# Nanobody design against a DUF293 domain protein

A helical glutamate marks the binding site on the target, a DUF293 domain protein. The starting nanobody meets it with both a phenylalanine and an arginine. All structures and binding effects here are model predictions, not experimental findings.

Target sequence: MELTDRQTDVLECIVSHYQSEESPISGDDIADAVGCHPGTVRSDLQGLSALDLVEGITGPKGGYKPTAEAYRALDDQSRDGTADLTLAHDYARTDVTVTEIDFTAVNHPEQCRARVAFADSIDEFGTGDPILVGPTPKTALVVGGEIEAIDHEANELELDVGRLEAPLTS

Starting binder: QVQLAESGGGLVQPGGSLRLSCSASGGSTFIYSRGWYRQAPGKQRELVASINSIKGDKTNYADSVKGRFTISRDNVEKRVYLEMNNLKPEDTAVYYCNAESVRREYWGQGTQVTVSS

A model of the two together, with the target as the first chain:
């Protein structure tokens, strides 16, 4: 589904804030930053949450943070058609090269898992972090999920896969 | 595409003041950081001031303009301003508006500021 201009602005604000401050941002601060009425932003946030692009965090230090899928949604806005491998870690682009993706459990009612190997250090990654890998060069495969385990010796991680996308037409 | 347009440049006497304005139009990309750069003839472009769009206004100024220049923003009107006070001949340069989004950096065409008696 294509985002409205205002939904895109709100999502970019949340992503930018998280990249800089590594914390959720309140709805009021979002409204101020994008120059919109808080009621309008609340409606936009409900829509973005329903699309699984943002997550509401309750409590005194709560607010909104992006999900792994947020990066992919924003990347679609700049579509260039080239076969670039793009990695998004914790809702920020990273300069880390993926070498291998292995799906280790895919036909289970409760599980979809992938093992991802990297050429570069993954010391900055943590369990529970969202990650989005792709699109891959040949098939434009995109794999998104949360990190369940990290093997620092093998320089690999295991994803609990929540999104698996590839073109339906050739 | 976001397009940036500067205004407010001109000729001014030493000790005078100018206010630069930069407006953003086109596209719907959120701009999380904005700034002003300047380039004098024969010199490299240098940062003058920057400000983010998030509440709490994180600003940064070049040492040469601290206390004389003030950057500010208006998120509703999508504008950023540079108030330049106590201008000196060494402030003479083309001033460029800069904007950064998650995916792109944008530059304006520049506006000339000339400080001479």
């Amino acid at each position: 589904m294509e985002l409205t201009d205002r939904q895109t602005d709100v999502l970019e604000c949340i992503v930018s804030h998280y990249q800089s401050e590594e914390s959720p941002i309140s709805g009021d601060d979002i409204a101020d930053a994008v120059g919109c009425h808080p009621g309008t932003v609340r409606s936009d946030l409900q829509g973005l949450s329903a699309l699984d692009l943002v997550e509401g965090i309750t409590g005194p230090k709560g607010g909104y943070k992006p999900t792994a899928e947020a990066y992919r949604a924003l990347d679609d806005q700049s579509r260039d058609g080239t076969a670039d491998l793009t990695l998004a870690h914790d809702y920020a682009r990273t300069d880390v090269t993926v070498t291998e993706i292995d799906f280790t459990a895919v036909n289970h009612p409760e599980q979809c898992r992938a093992r991802v190997a990297f050429a570069d250090s993954i010391d900055e990654f943590g369990t529970g972090d969202p990650i989005l890998v792709g699109p891959t060069p040949k098939t434009a495969l995109v794999v998104g999920g949360e990190i369940e385990a990290i093997d620092h010796e093998a320089n690999e991680l295991e994803l609990d896969v929540g999104r698996l996308e590839a073109p339906l037409t050739s | 595409q976001v397009q940036l347009a500067e205004s407010g440049g001109g000729l001014v006497q030493p000790g005078g003041s100018l206010r630069l304005s930069c407006s953003a139009s086109g596209g719907s990309t959120f701009i999380y950081s904005r700034g002003w750069y300047r380039q004098a003839p024969g010199k490299q472009r240098e940062l003058v001031a920057s400000i983010n769009s998030i509440k709490g206004d994180k600003t940064n100024y070049a040492d040469s303009v601290k206390g004389r220049f003030t950057i500010s923003r208006d998120n509703v009107e999508k504008r950023v301003y540079l108030e330049m006070n106590n201008l000196k001949p060494e402030d003479t340069a083309v001033y460029y508006c800069n904007a950064e989004s998650v995916r792109r950096e944008y530059w304006g065409q520049g506006t000339q500021v000339t400080v001479s008696s």

Numbering is sequential along each chain rather than by an antibody scheme, and residues belong to the binder unless marked as the target's. At the start, Arg103 in CDR3 forms a salt bridge with that glutamate, target Glu12. Phe30 in CDR1 lies against target Asp9, Glu12, Cys13, Ala33 and Val34. Each step is compared with the reference, the best design so far.

## Step 1: I31F/I54Y/E105I

Ile54 in CDR2 only grazes target Cys13, His17, Ile25 and Ala33, while Ile31 in CDR1 and Glu105 in CDR3 make no lasting contact. Under I31F/I54Y/E105I, the interface is predicted to become stronger, and this design becomes the reference.

Tyr54 rests on target Ile25 and Ala33, while Phe31 and Ile105 stay off the target. The larger ring plausibly fills this hydrophobic patch better, though no change is isolated.

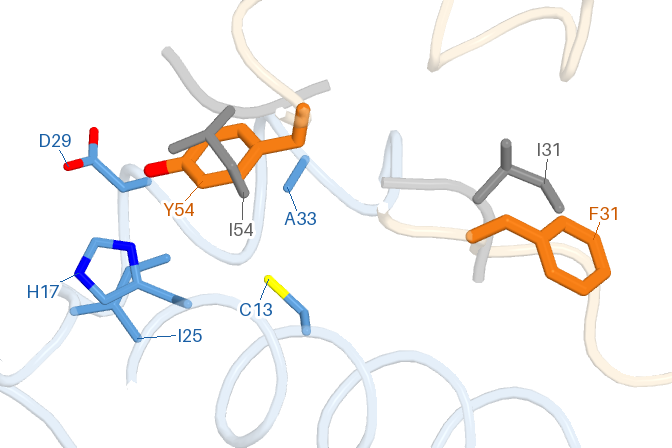
I54Y and I31F near target Cys13, His17, Ile25 and Ala33, with old side chains gray, new ones orange and target residues blue. The close-ups each come from a single predicted structure, whose polar contacts are dashed; a bond that most other predictions lack is treated as absent in the text.

## Step 2: Y54L

Leucine replaces the ring that covers target Ile25 and Ala33. The prediction for Y54L reads: probably a neutral change. The reference stands.

Leu54 leans on target His17 instead, the pose shifts, and Lys55 gains a salt bridge to target Asp29. The new contacts may offset those lost.

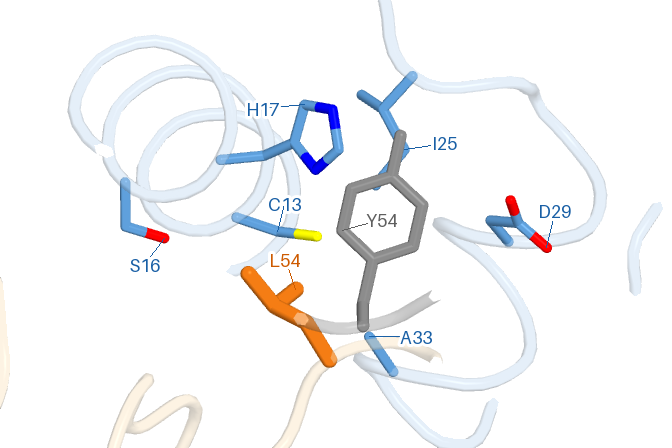
Y54L beside target His17, Ile25, Asp29 and Ala33.

## Step 3: S53A/V102M

Here S53A/V102M is examined. Ser53 in CDR2 has no stable contact, while Val102 in CDR3 touches target Glu12, Val15 and Tyr71 and hydrogen-bonds to the glutamate through its backbone. Predicted binding is enhanced, and both changes are kept.

Met102 retains that bond and meets target Glu12, Val15 and Ser16. In a shifted pose, Tyr54 gains hydrogen bonds to target Ser16 and the backbone of target Cys13 and His17. Better seating of the tyrosine may explain the gain, and either change could cause it.

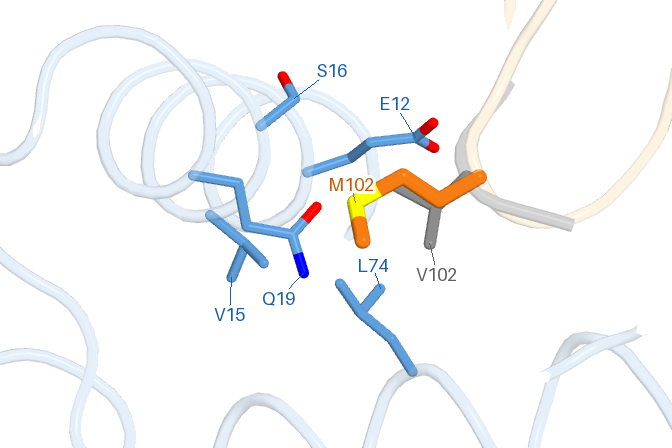
V102M near target Glu12, Val15 and Ser16, with the old binder laid onto the new pose.

## Step 4: Y54L

Tyr54 now makes those hydrogen bonds and lies against target His17, Ile25 and Ala33. If Y54L is applied, binding is expected to go down, so tyrosine stays.

Leu54 keeps only the contact with target His17, and its side chain cannot hydrogen-bond. A change that is neutral in step 2 probably costs more now because the tyrosine is doing more.

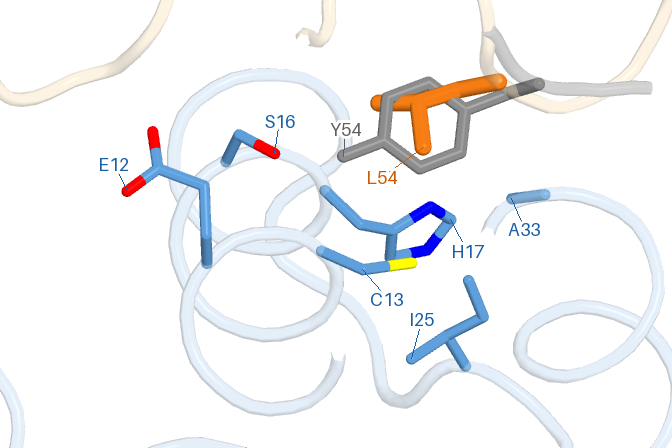
Y54L among target Cys13, Ser16, His17, Ile25 and Ala33.

## Step 5: S28G/Y32S/R104T

In CDR1, Ser28 hydrogen-bonds to the backbone of target Asp5 and Tyr32 rests on target Ser16. Arg104 in CDR3 brushes target Asp95. Under S28G/Y32S/R104T, the modelled interface becomes far weaker, and the changes are dropped.

The binder cannot be placed reliably, so no new contacts can be read. Shortening three side chains may remove too much support.

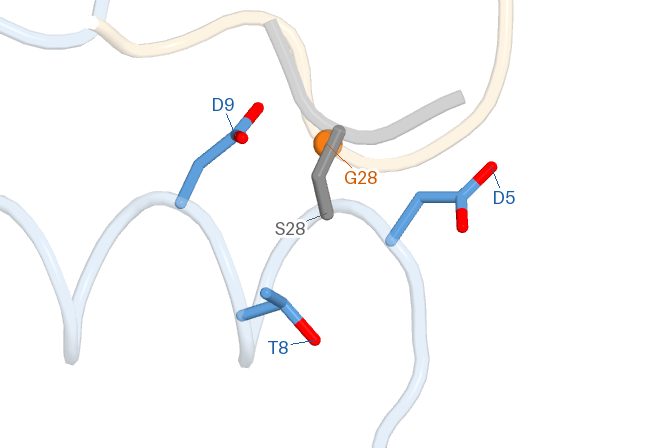
S28G near target Asp5, Thr8 and Asp9.

## Step 6: A53T/S101D

Ala53 lightly touches target Ala33, as Ser101 in CDR3 does target Glu12. The prediction for A53T/S101D reads: probably a much worse binder. Neither change is kept.

No dependable pose emerges. Aspartate may repel target Glu12, or branched threonine may crowd the loop beside Tyr54.

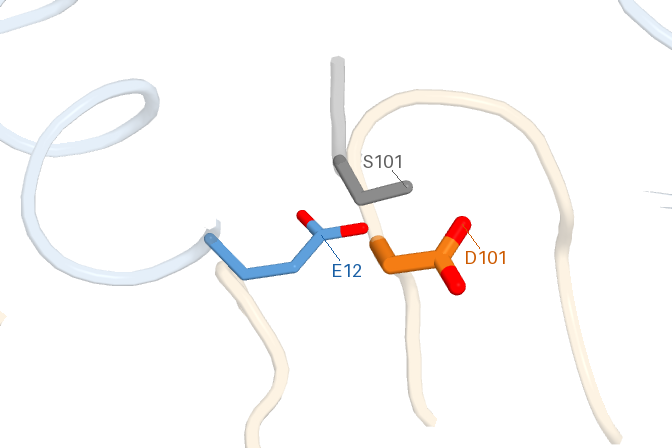
S101D next to target Glu12.

## Step 7: Y54R/S101Q

Here Y54R/S101Q is examined, replacing the tyrosine bonded to target Cys13, Ser16 and His17 and the serine beside target Glu12. Computed binding is greatly diminished, and the reference holds.

Placement is again uncertain. Arginine may suit the partly hydrophobic tyrosine site poorly. Glutamine is neutral, so if position 101 lies behind both this loss and the last, size is a likelier shared cause than charge.

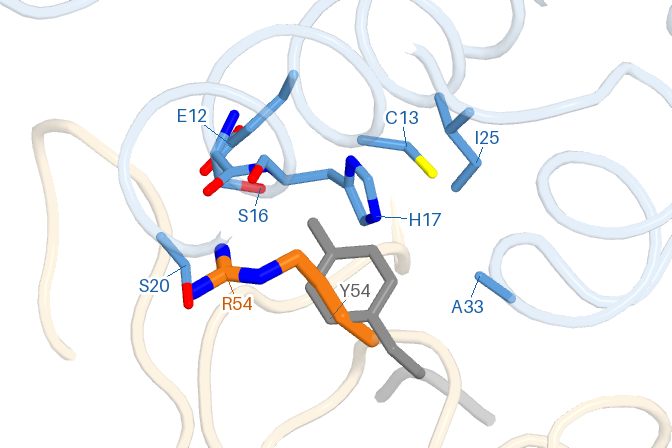
Y54R near target Cys13, Ser16, His17 and Ile25, with the variant laid onto the earlier pose.

## Step 8: N52S/D57S

Neither Asn52 nor Asp57 in CDR2 holds a contact with the target. If N52S/D57S is applied, predicted binding goes up, and both serines are carried forward.

They also stay off the target, but Tyr54 now presses against target Cys13 as well. The loop may settle better, or removing a negative charge may help near an acidic surface.

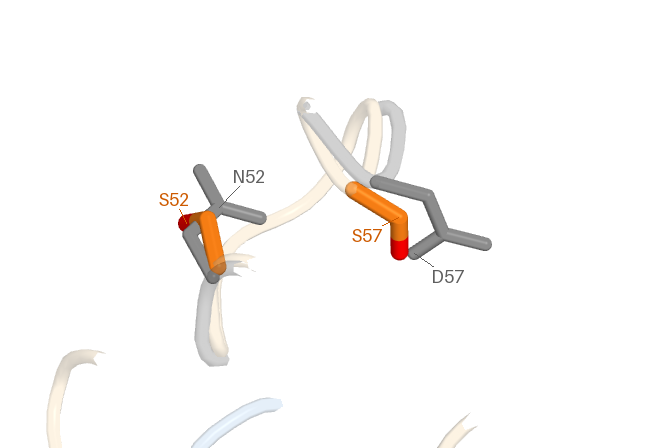
N52S and D57S, with the old binder laid onto the new pose and no target residue close enough to draw.

## Step 9: Y54I/M102V

Tyr54 engages target Cys13, Ser16, His17, Ile25 and Ala33, and Met102 covers target Glu12, Val15 and Ser16. Under Y54I/M102V, the interface is predicted to become far weaker, and the pair is discarded.

Val102 keeps the methionine's contacts, whereas Ile54 touches only target His17 and loses the hydrogen bonds. Position 54 is therefore the likelier cause.

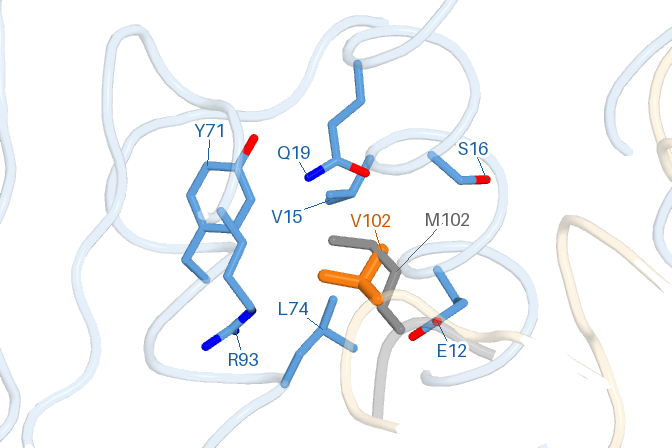
M102V near target Glu12, Val15, Ser16 and Leu74.

## Step 10: S28Y/Y32N

Ser28 bonds to the backbone of target Asp5 and touches target Thr8, while Tyr32 lies on target Ser16. The prediction for S28Y/Y32N reads: probably a worse binder. The reference is unchanged.

Tyr28 meets target Asp9, and Asn32 hydrogen-bonds to target Ser16. However, the pose shifts, and Thr29, Tyr54 and Met102 lose hydrogen bonds to target Asp9, Ser16 and Glu12, respectively. These losses seem to outweigh the local gains.

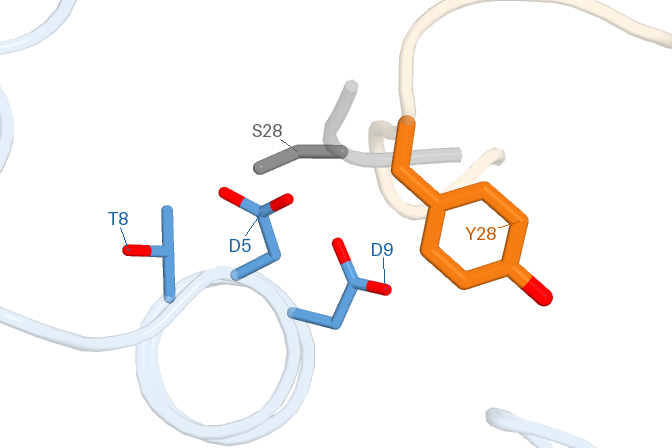
S28Y beside target Asp5, Thr8 and Asp9.

## Step 11: A53P/Y106F

Here A53P/Y106F is examined. Ala53 skims target Ala33, and Tyr106 in CDR3 has no persistent contact. Predicted binding is sharply diminished, so both original residues stay.

There is no trustworthy pose to inspect. Proline could distort the backbone that presents Tyr54, though the lost hydroxyl at position 106 may also matter.

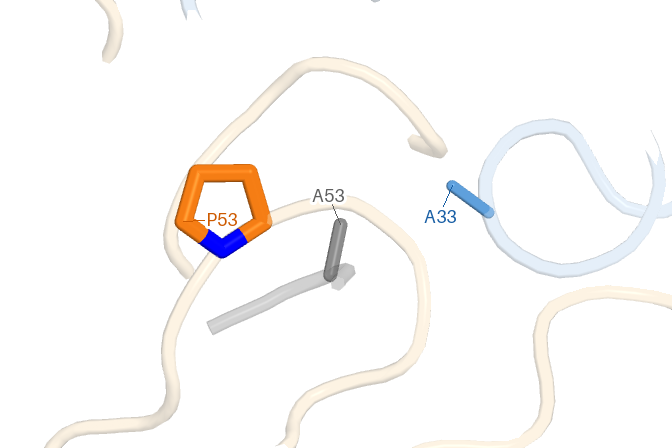
A53P near target Ala33, with the variant laid onto the earlier pose.

## Step 12: Y32F/Y106D

Tyr32 contacts target Ser16, and Tyr106 lies outside the interface. If Y32F/Y106D is applied, binding is expected to fall steeply, and the changes are set aside.

The model finds no settled placement. Aspartate may remove aromatic support within the binder or repel the acidic target, but the missing hydroxyl at position 32 cannot be excluded.

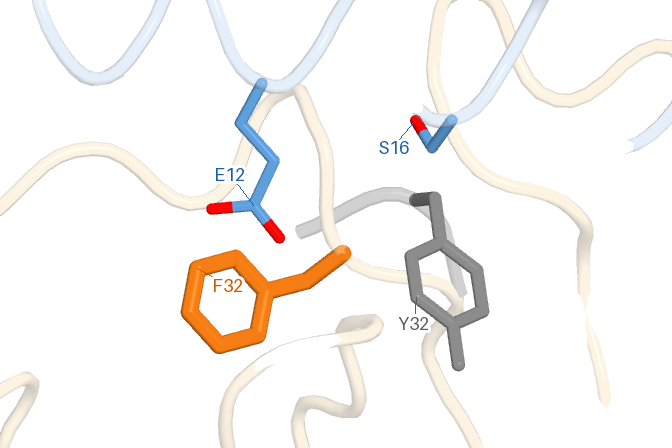
Y32F near target Glu12 and Ser16, with the variant laid onto the earlier pose.

## Step 13: R34M

Arg34 in CDR1 makes no lasting contact with the target. Under R34M, the computed interface becomes stronger, and Met34 joins the reference.

Methionine makes no such contact either, and Tyr54 loses its hydrogen bond to target Ser16. The contacts do not explain this gain.

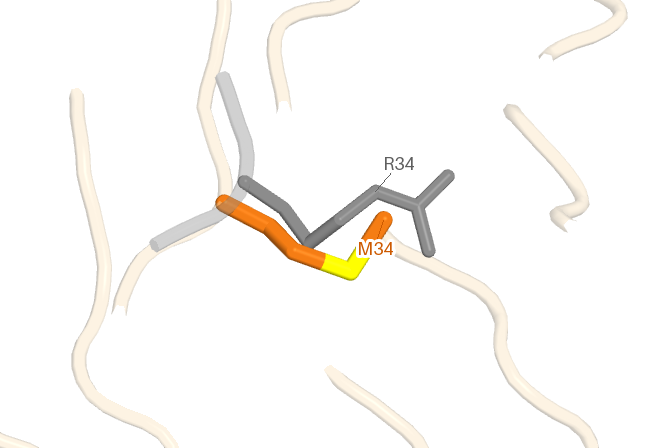
R34M, with no target residue close enough to draw.

## Step 14: S33E/M102V

Ser33 in CDR1 is off the interface, and Met102 now simply rests on target Val15 and Ser16. The prediction for S33E/M102V reads: probably a better binder. Both changes are kept.

Glu33 has no stable contact, while Val102 reaches target Glu12, Val15, Ser16 and Leu74. The backbones of Val102 and Arg103 hydrogen-bond to target Glu12, and Tyr54 regains its bond to target Ser16. Valine may seat CDR3 better in this background, but steps 3 and 9 caution against a general preference.

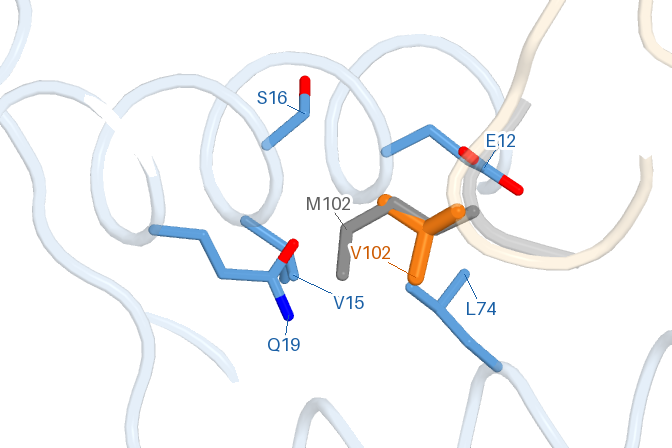
M102V among target Glu12, Val15, Ser16 and Leu74.

## Step 15: Y32Q/R104W

Here Y32Q/R104W is examined. Tyr32 sits on target Ser16, and Arg104 now forms a salt bridge with target Asp95. Predicted binding is diminished, and the reference stays.

Gln32 still touches target Ser16, but Trp104 only grazes target Gly81. The pose shifts, and Val102 and Arg103 lose their backbone bonds to target Glu12. Removing the salt bridge may loosen CDR3, though that change is not isolated.

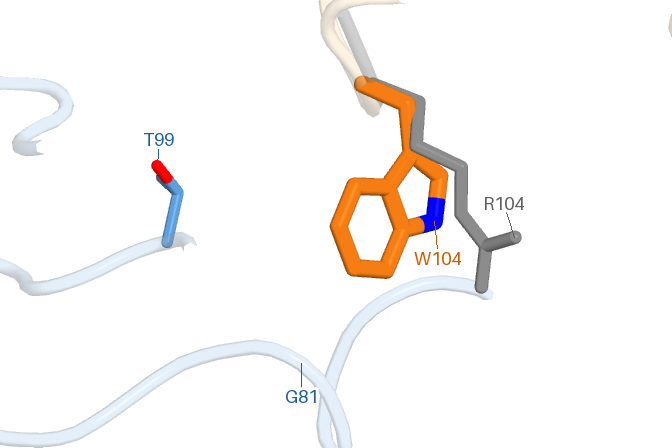
R104W near target Gly81 and Thr99, with the old binder laid onto the new pose.

## The best design and what the target favors

The design from step 14 is the best overall and is predicted to bind far better than the start. It carries I31F/S33E/R34M/N52S/S53A/I54Y/D57S/E105I.

Final binder: QVQLAESGGGLVQPGGSLRLSCSASGGSTFFYEMGWYRQAPGKQRELVASISAYKGSKTNYADSVKGRFTISRDNVEKRVYLEMNNLKPEDTAVYYCNAESVRRIYWGQGTQVTVSS

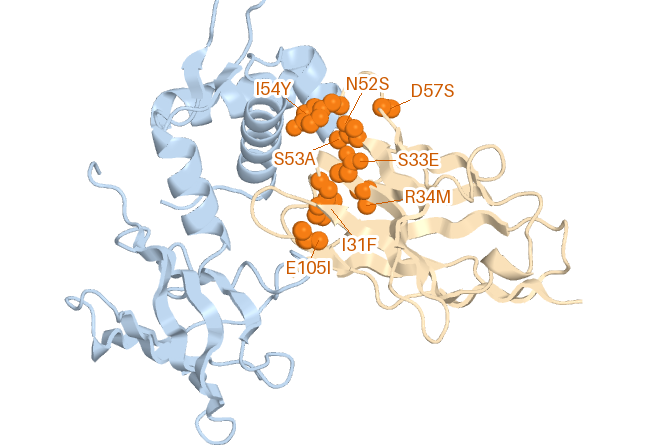
The final complex, with the target pale blue, the binder pale orange and side chains that differ from the start as orange spheres.

The predictions favor aromatic residues against the target's helices. Phe30, never varied, spans the surface from target Asp9 to target Val34. Position 54 favors tyrosine, which combines packing against target Ile25 and Ala33 with hydrogen bonds to target Cys13, Ser16 and His17. Once those bonds form, aliphatic replacements fare worse.

CDR3 favors a hydrophobic valine or methionine at position 102, followed by Arg103 and Arg104, which pair with target Glu12 and Asp95. At the edges, Ser28 and Thr29 hydrogen-bond to target Asp9, and framework Asn75 and Lys78 bond to the target's backbone.

The predictions also favor keeping positions 53 and 101 small and retaining Tyr32 and Tyr106, although this evidence comes only from combined changes. Positions outside the interface can help, as R34M shows. The changes to avoid are those that strip position 54 of its contacts or pull CDR3 away from target Glu12.